Researcher: This site on HflX, a GTPase from Bacillales, asks a binder to cover greasy helical surface while accommodating acidic and basic side chains around it. Our binder is a nanobody, numbered sequentially like the target.

The target is: MSREQAILVGCQLAGVDDERFRYSMEELASLVATANGEVVAELTQKREAPHPATYIGKGKTEELAAIVKQLEPDVVIFNSELSPSQARNLTKMLGEVKVIDRTQLILDIFARRARSKEGKLQVELAQLEYMLPRLSGQGEALSRLGGGIGTRGPGETKLETDRRHIRRRIDDIKAELVRIAEHRGRYRERRQKTKRFKWRSSAIQTPANQRFSIG

The starting nanobody is: QVQLQESGGGLVQAGGSLRLSCTTSGLISRIYELSWFRQAPGEEREFVGAILWDLPVTDYADSVKGRFTISRDNAKNTFYLQMNSLKTEDTAVYYCAAAAAGGRKNLGPSLYWGQGTQVTVSS

Folding the sequences together gives this model.
Amino acid sequence: MSREQAILVGCQLAGVDDERFRYSMEELASLVATANGEVVAELTQKREAPHPATYIGKGKTEELAAIVKQLEPDVVIFNSELSPSQARNLTKMLGEVKVIDRTQLILDIFARRARSKEGKLQVELAQLEYMLPRLSGQGEALSRLGGGIGTRGPGETKLETDRRHIRRRIDDIKAELVRIAEHRGRYRERRQKTKRFKWRSSAIQTPANQRFSIG
Amino acid sequence: QVQLQESGGGLVQAGGSLRLSCTTSGLISRIYELSWFRQAPGEEREFVGAILWDLPVTDYADSVKGRFTISRDNAKNTFYLQMNSLKTEDTAVYYCAAAAAGGRKNLGPSLYWGQGTQVTVSS
Repeated sequence: MSREQAILVGCQLAGVDDERFRYSMEELASLVATANGEVVAELTQKREAPHPATYIGKGKTEELAAIVKQLEPDVVIFNSELSPSQARNLTKMLGEVKVIDRTQLILDIFARRARSKEGKLQVELAQLEYMLPRLSGQGEALSRLGGGIGTRGPGETKLETDRRHIRRRIDDIKAELVRIAEHRGRYRERRQKTKRFKWRSSAIQTPANQRFSIG
Repeated sequence: QVQLQESGGGLVQAGGSLRLSCTTSGLISRIYELSWFRQAPGEEREFVGAILWDLPVTDYADSVKGRFTISRDNAKNTFYLQMNSLKTEDTAVYYCAAAAAGGRKNLGPSLYWGQGTQVTVSS
């Protein structure tokens, strides 16, 4: 399977020197590689502050749209948390391409490594709650919730592409997390009262992750 | 480079509680995930739990779920492992670890470890 192609976008704001900004963009590229993606272009701009509607300036957004049309990337990734309005506006202005920010990328990385059912549900919940206000108000951006970088969490499923289905899934996850917590509480309470432990396996498996295997 | 230092280990009776701390310093802006591991004598290091740096999203090993809680205090650059209902099998050296974004020279993520703190649970 070919790696997903990403365009990275960064805005160097007042107070951030060139070296710090360059390292931040390199860090974002590293996160893309961790998510098994390939960076095919980077677009940057210097600004005093983020543009409230588009994060980058409107002219730079048009330049980005042209690059997106030319390169046909799988995703455009912004090196900062986008506000809901910025994310919605950029999605509309960039057409059919998936738009995510740094937070969504980090959530995707965590989702791939979540080991427990509860952990997978928690990351899916975080992904959905972060994503929902950032989708268009008319549900059209929901059609982009397919697999891939930024949407790969343990709850990545055949979800329908409208806001009602996402809200229903959020409610279902919250209910399941409550149920899991209640079962754990009752189980621990019973073991405490008996003071007897049955034989238990002490084997605990850490999933393979090269970053945590240090000799 | 990121530095980590654990504290809070010690001796505790079974059923008791203990809170471990891990203070982060250095280039902490690169950190995106914090985790706890433990290693009992003669065993391999095992995962205990993890938390995202900027979001309250956690994951725990089955052996500690419901008993252990990870939290953080961003003002102090410190994260914690609250251990309740401790058992003798929780006896181990506990390590904190940080996953940090790599740079162009290191394409994969960088992993930093603390020195470890001993937790001993007596019956």

Modeller: Every structure and outcome here is a computer prediction of binding, not a measurement.

Researcher: The first round makes the edits R30K, P109Y and L111Y. Is predicted binding lower or higher?

Modeller: Lower. Originally, CDR1's R30 rests against target E27, while in CDR3, P109 meets target T34 and L111 grazes target S213. The variant has no reliable pose, so crowding by the tyrosines is only a guess.

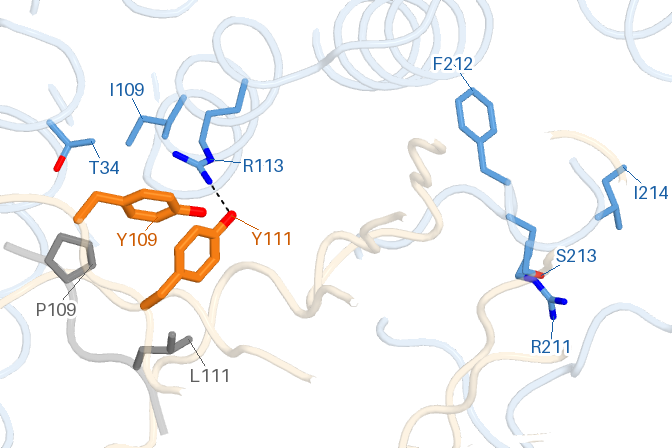
P109Y and L111Y near target T34, R113 and S213, with old side chains gray, new ones orange and target residues blue. Here and below, any dashes link polar atoms that lie close in one sampled model; the text counts only contacts that most of the models share.

Researcher: Would it be true to say that L52R with L111F impairs recognition?

Modeller: True, according to the prediction. CDR2's L52 lies against target I106 and F110, where a charged arginine would plausibly be unwelcome. No dependable pose emerges to separate that from the phenylalanine's effect.

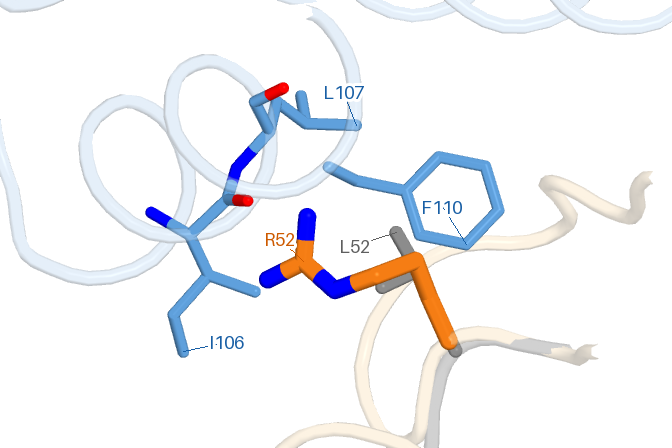
L52R overlaid on the earlier pose, beside target I106, L107 and F110.

Researcher: Should R30K with G102A raise or lower binding?

Modeller: Lower it, most likely. CDR3's G102 hydrogen-bonds through its backbone to target S30, perhaps using a conformation that suits glycine. The variant's placement is uncertain, and the shorter lysine could also matter.

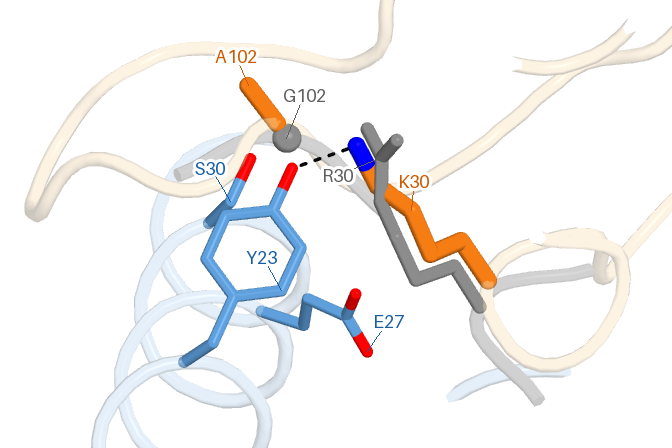
G102A and R30K with target Y23, E27 and S30.

Researcher: Is predicted binding lower or higher after Y32F and T58L?

Modeller: Lower, with no trustworthy pose. CDR1's Y32 touches target L31, and CDR2's T58 hydrogen-bonds to target Q122. Each edit removes a hydroxyl, but neither is tested alone.

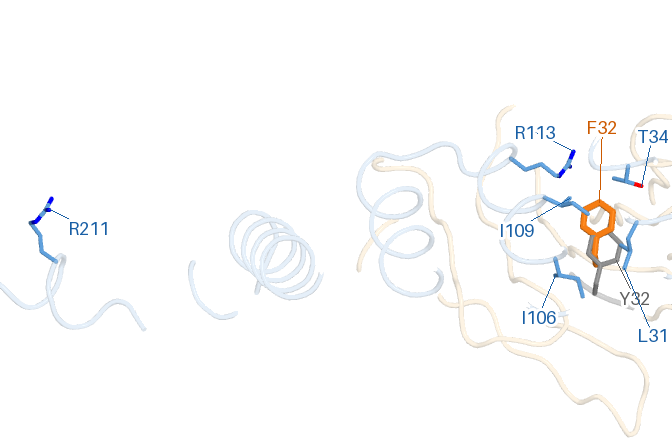
Y32F near target L31, I106 and R113.

Researcher: Suppose I say A99K, L107R and P109E, all in CDR3, impair recognition. True?

Modeller: Not true; predicted recognition improves greatly, and this becomes the parent sequence. E109 keeps proline's contact with target T34 and adds a salt bridge to target R113. Binder L107 offered a backbone hydrogen bond to target S30; arginine instead lies along target A29, S30 and A33.

Binder A99 had no stable contact, and K99 sits near the like-charged target R113. The pose shifts, bringing binder A50 against target F110. The salt bridge is an attractive explanation, but the edits share the credit.

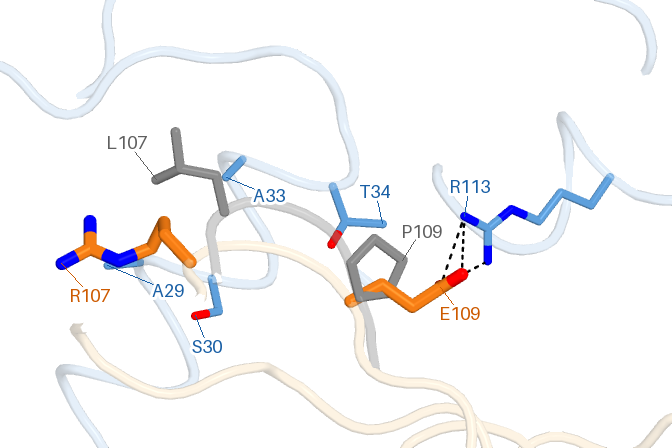
L107R and P109E with target A29, S30, A33, T34 and R113, the old binder overlaid on the new pose.

Researcher: Relative to that parent sequence, should D54F with R107I raise or lower binding?

Modeller: Lower it, most likely. CDR2's D54 had no lasting contact, and phenylalanine reaches target T103, I106 and F212. But binder I107 only skims the helix that arginine covered, and the shifted pose separates binder L52 from target I106. The losses apparently outweigh the new hydrophobic contact.

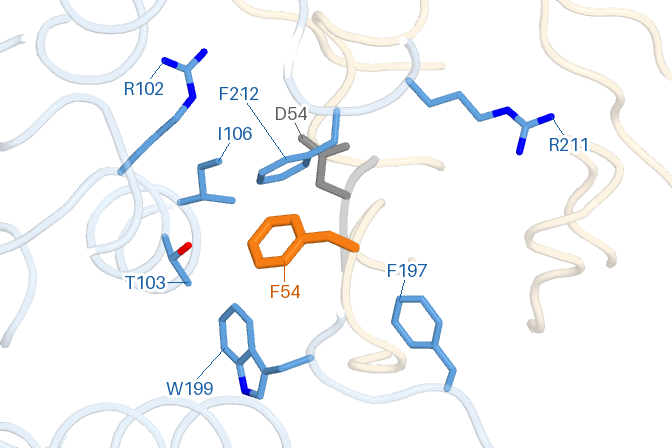
D54F among target T103, I106 and F212.

Researcher: Where does predicted binding go after L52M and G108N?

Modeller: Far lower. Methionine keeps leucine's partners and adds target L107, while CDR3's N108 loses glycine's light touch on target S30, A33 and T34. The pose moves: binder Y32 gains a hydrogen bond to target R113, and binder R107 leaves target A33. Possibly the loop needs glycine to lie close.

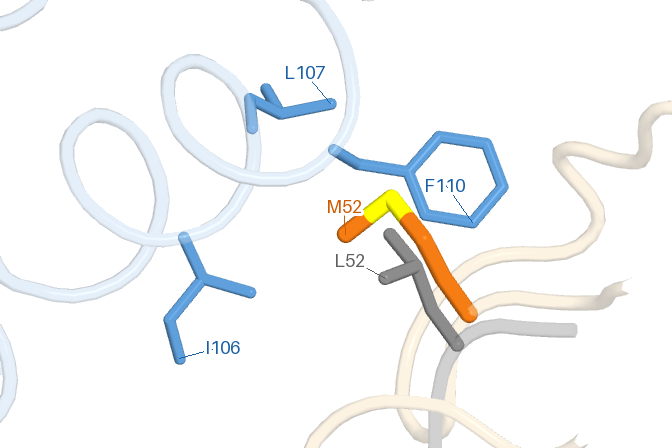
L52M against target I106, L107 and F110.

Researcher: V57N, G103L and E109S impair recognition: true or false?

Modeller: True, severely, and the prediction finds no convincing pose. CDR2's V57 sits on target F110 and V123, a poor setting for a polar amide. Serine gives up the salt bridge to target R113, and leucine adds bulk where CDR3's G103 brushes target S30. Any could contribute.

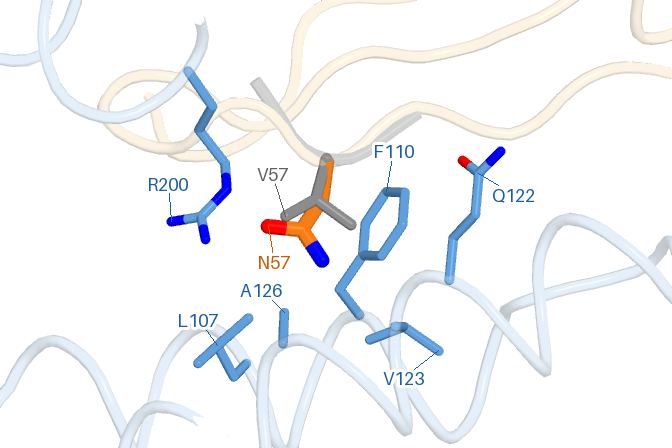
V57N overlaid on the earlier pose, near target F110, Q122 and V123.

Researcher: Would you expect L52F, P56E and G108Q to raise or lower binding?

Modeller: Lower it sharply, most likely. CDR2's P56 has no persistent contact but may shape its loop, and the other edits enlarge residues already touching the target. With the pose unresolved, crowding remains an inference.

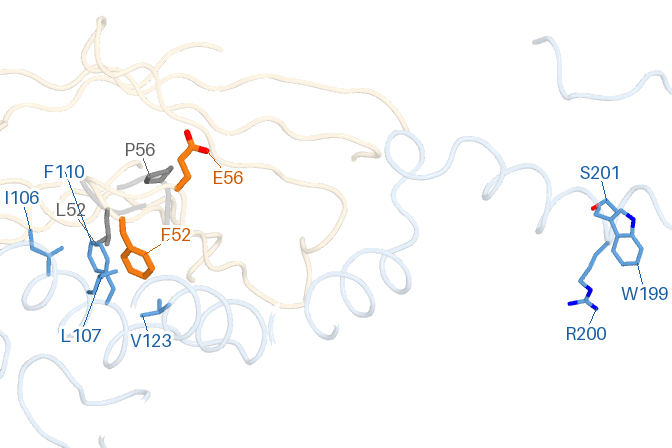
L52F and P56E near target I106, F110 and R200.

Researcher: Is predicted binding lower or higher after L52F with E109D?

Modeller: Much lower, again without a credible pose. Aspartate keeps the charge but may fall short of target R113, and phenylalanine may fit target I106 and F110 less well than leucine.

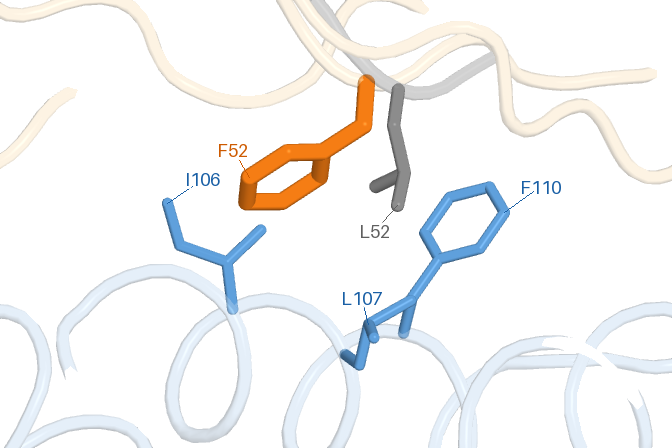
L52F beside target I106, L107 and F110.

Researcher: Is it true that I28P with G103D impairs recognition?

Modeller: True, and the predicted loss is large. CDR1's position 28 stays out of steady contact, and D103 grazes target S30 as glycine did. Yet the pose shifts: binder A101 leaves target E27, and binder R107 leaves target A29 and S30, though binder Y32 gains a hydrogen bond to target R113. Altered loop shape may be responsible.

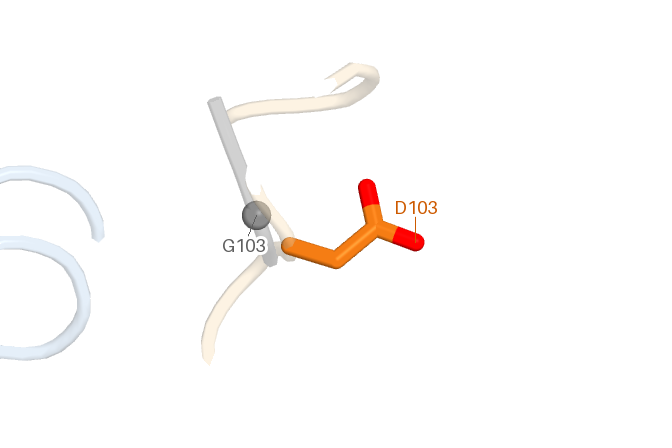
G103D, with no target residue near enough to draw.

Researcher: Should E33N, P56D and G102Q raise or lower binding?

Modeller: Lower it greatly, most likely. CDR1's E33 leans on target F110, which the shorter asparagine may miss. Replacing binder P56 and G102 could also change both loops' backbone preferences, but the pose is too uncertain to tell.

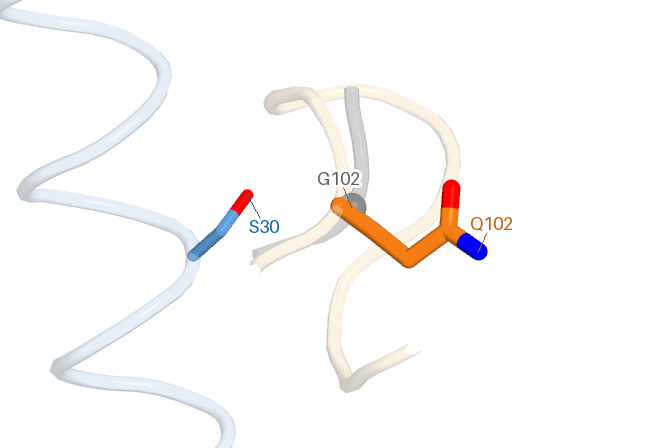
G102Q beside target S30.

Researcher: And is predicted binding lower or higher with Y32F, P56A and G102T?

Modeller: Far lower, with no settled placement. In the parent sequence, Y32 contacts target L31 and I106. Phenylalanine keeps the ring, so I suspect the lost hydroxyl or the loop edits, including a branched residue at the backbone link to target S30.

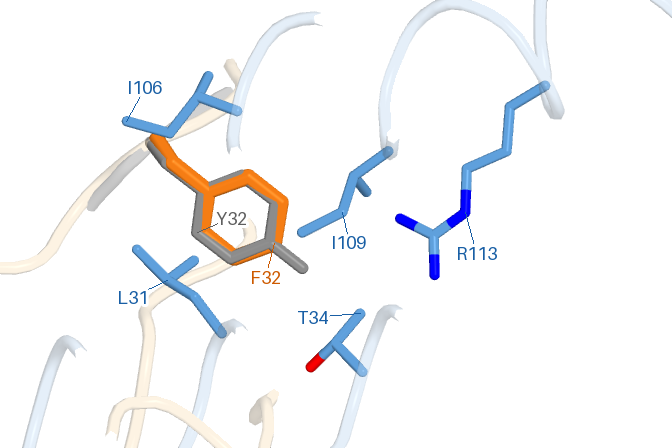
Y32F overlaid on the earlier pose, near target L31, I106 and R113.

Researcher: Do D59E, A101L and G102S impair recognition?

Modeller: Yes, heavily, in the prediction. CDR2's D59 nestles among target F110, A114, R115 and G119, hydrogen-bonding to target S116 and the backbone of R115 and S116. An extra methylene could spoil that geometry. Binder A101, against target E27, and G102 also grow, and no reliable pose distinguishes these causes.

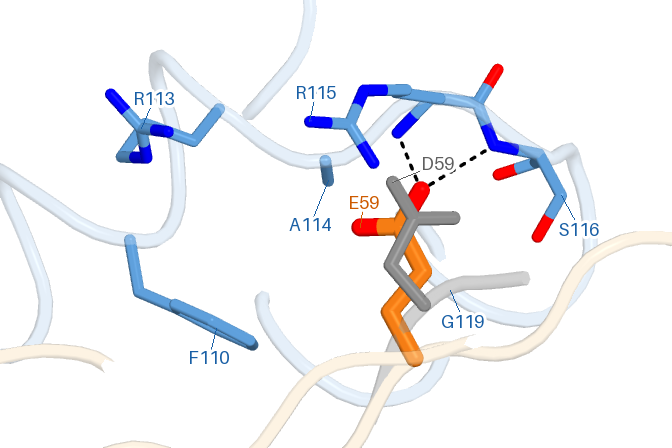
D59E among target F110, A114, R115, S116 and G119.

Researcher: Would V57L with R104D be expected to raise or lower binding?

Modeller: Lower it steeply, most likely. CDR3's R104 forms a salt bridge with target E26, which aspartate should repel. Leucine may also overfill valine's space by target F110 and V123. The variant's position is unresolved.

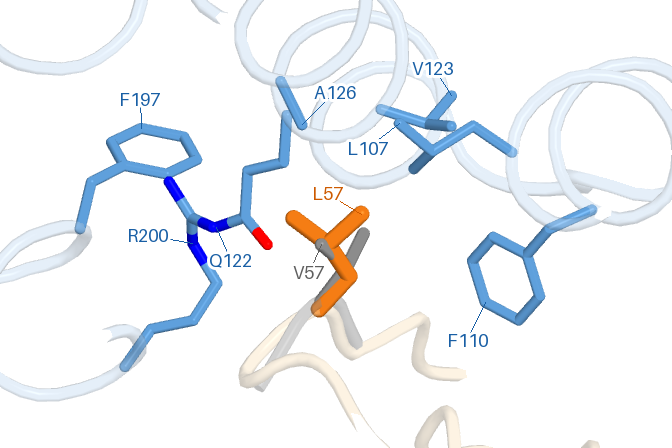
V57L overlaid on the earlier pose, beside target F110, Q122 and V123.

Researcher: Is predicted binding lower or higher after K105R and S110V?

Modeller: Higher, so both edits enter the parent sequence. Neither CDR3 position holds a steady contact before or after. The pose shifts, but the contacts do not explain the gain.

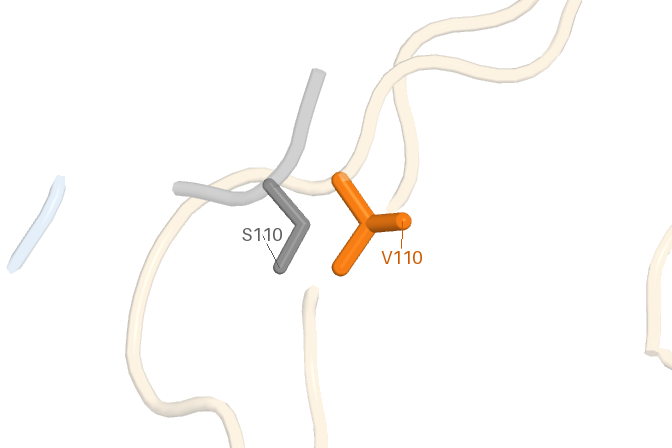
S110V, with no target residue within drawing range.

Researcher: Say A101K, G102N and R107F impair recognition. True?

Modeller: True; predicted recognition falls a long way, leaving no dependable pose. Binder A101 fits against target E27 and L31, with G102 and R107 along the same helix. Larger or differently shaped side chains may keep CDR3 from lying there.

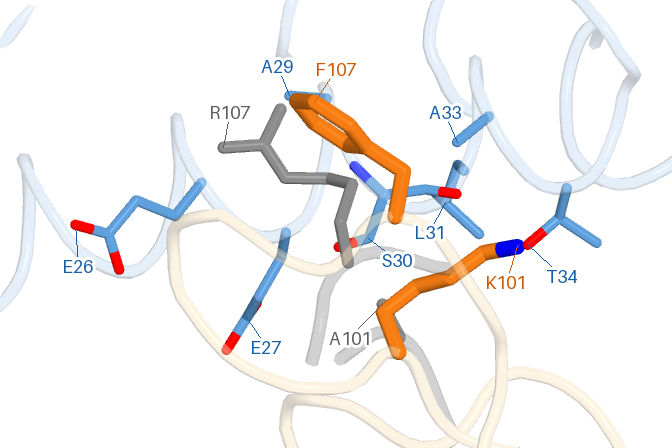
A101K and R107F overlaid on the earlier pose, along target E27, S30, L31 and A33.

Researcher: Should W53R with T58A raise or lower binding?

Modeller: Raise it, most likely, and both CDR2 edits are kept. Position 53 has no stable contact either way. A58 gives up threonine's hydrogen bonds to target Q122 and only brushes target F110, G119 and Q122, while binder L55 gains contact with target T103. Those bonds appear dispensable here, though the cause of the gain is unclear.

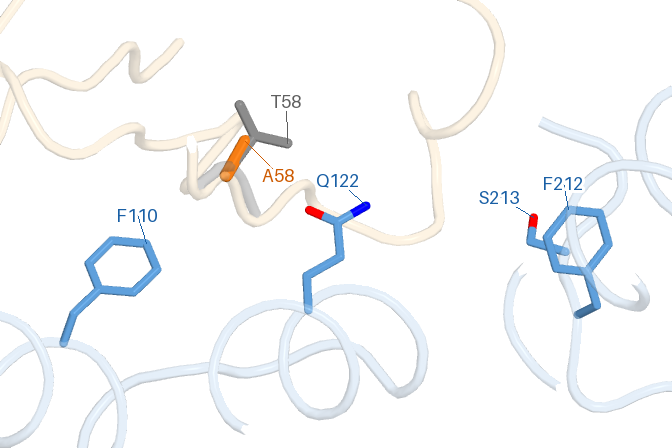
T58A near target F110 and Q122.

Researcher: Which design is best overall?

Modeller: That one, carrying W53R, T58A, A99K, K105R, L107R, P109E and S110V. It has a confidently modelled interface and far better predicted binding than the start.

Its sequence is: QVQLQESGGGLVQAGGSLRLSCTTSGLISRIYELSWFRQAPGEEREFVGAILRDLPVADYADSVKGRFTISRDNAKNTFYLQMNSLKTEDTAVYYCAAKAAGGRRNRGEVLYWGQGTQVTVSS

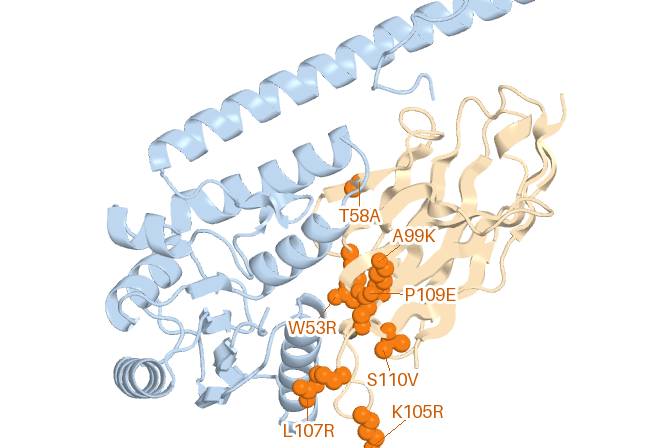
The final complex, target pale blue and binder pale orange, with side chains changed from the start as orange spheres.

Researcher: What does this target want from a binder?

Modeller: The predictions favor aliphatic side chains at binder A50, L52, L55 and V57 over the hydrophobic patch around target F110, with tyrosine at 32 against target L31. They favor aspartate at 59 for the loop around target S116, glutamate at 109 for target R113, and arginine at 30 for target E27. Along the helix bearing target S30, they favor small A101, G102 and G108 beside a long R107.

They disfavor replacing CDR3's glycines, altering L52, V57 or D59, and shortening E109. Because every edit comes with others, these warnings describe combinations and do not establish any single residue's effect.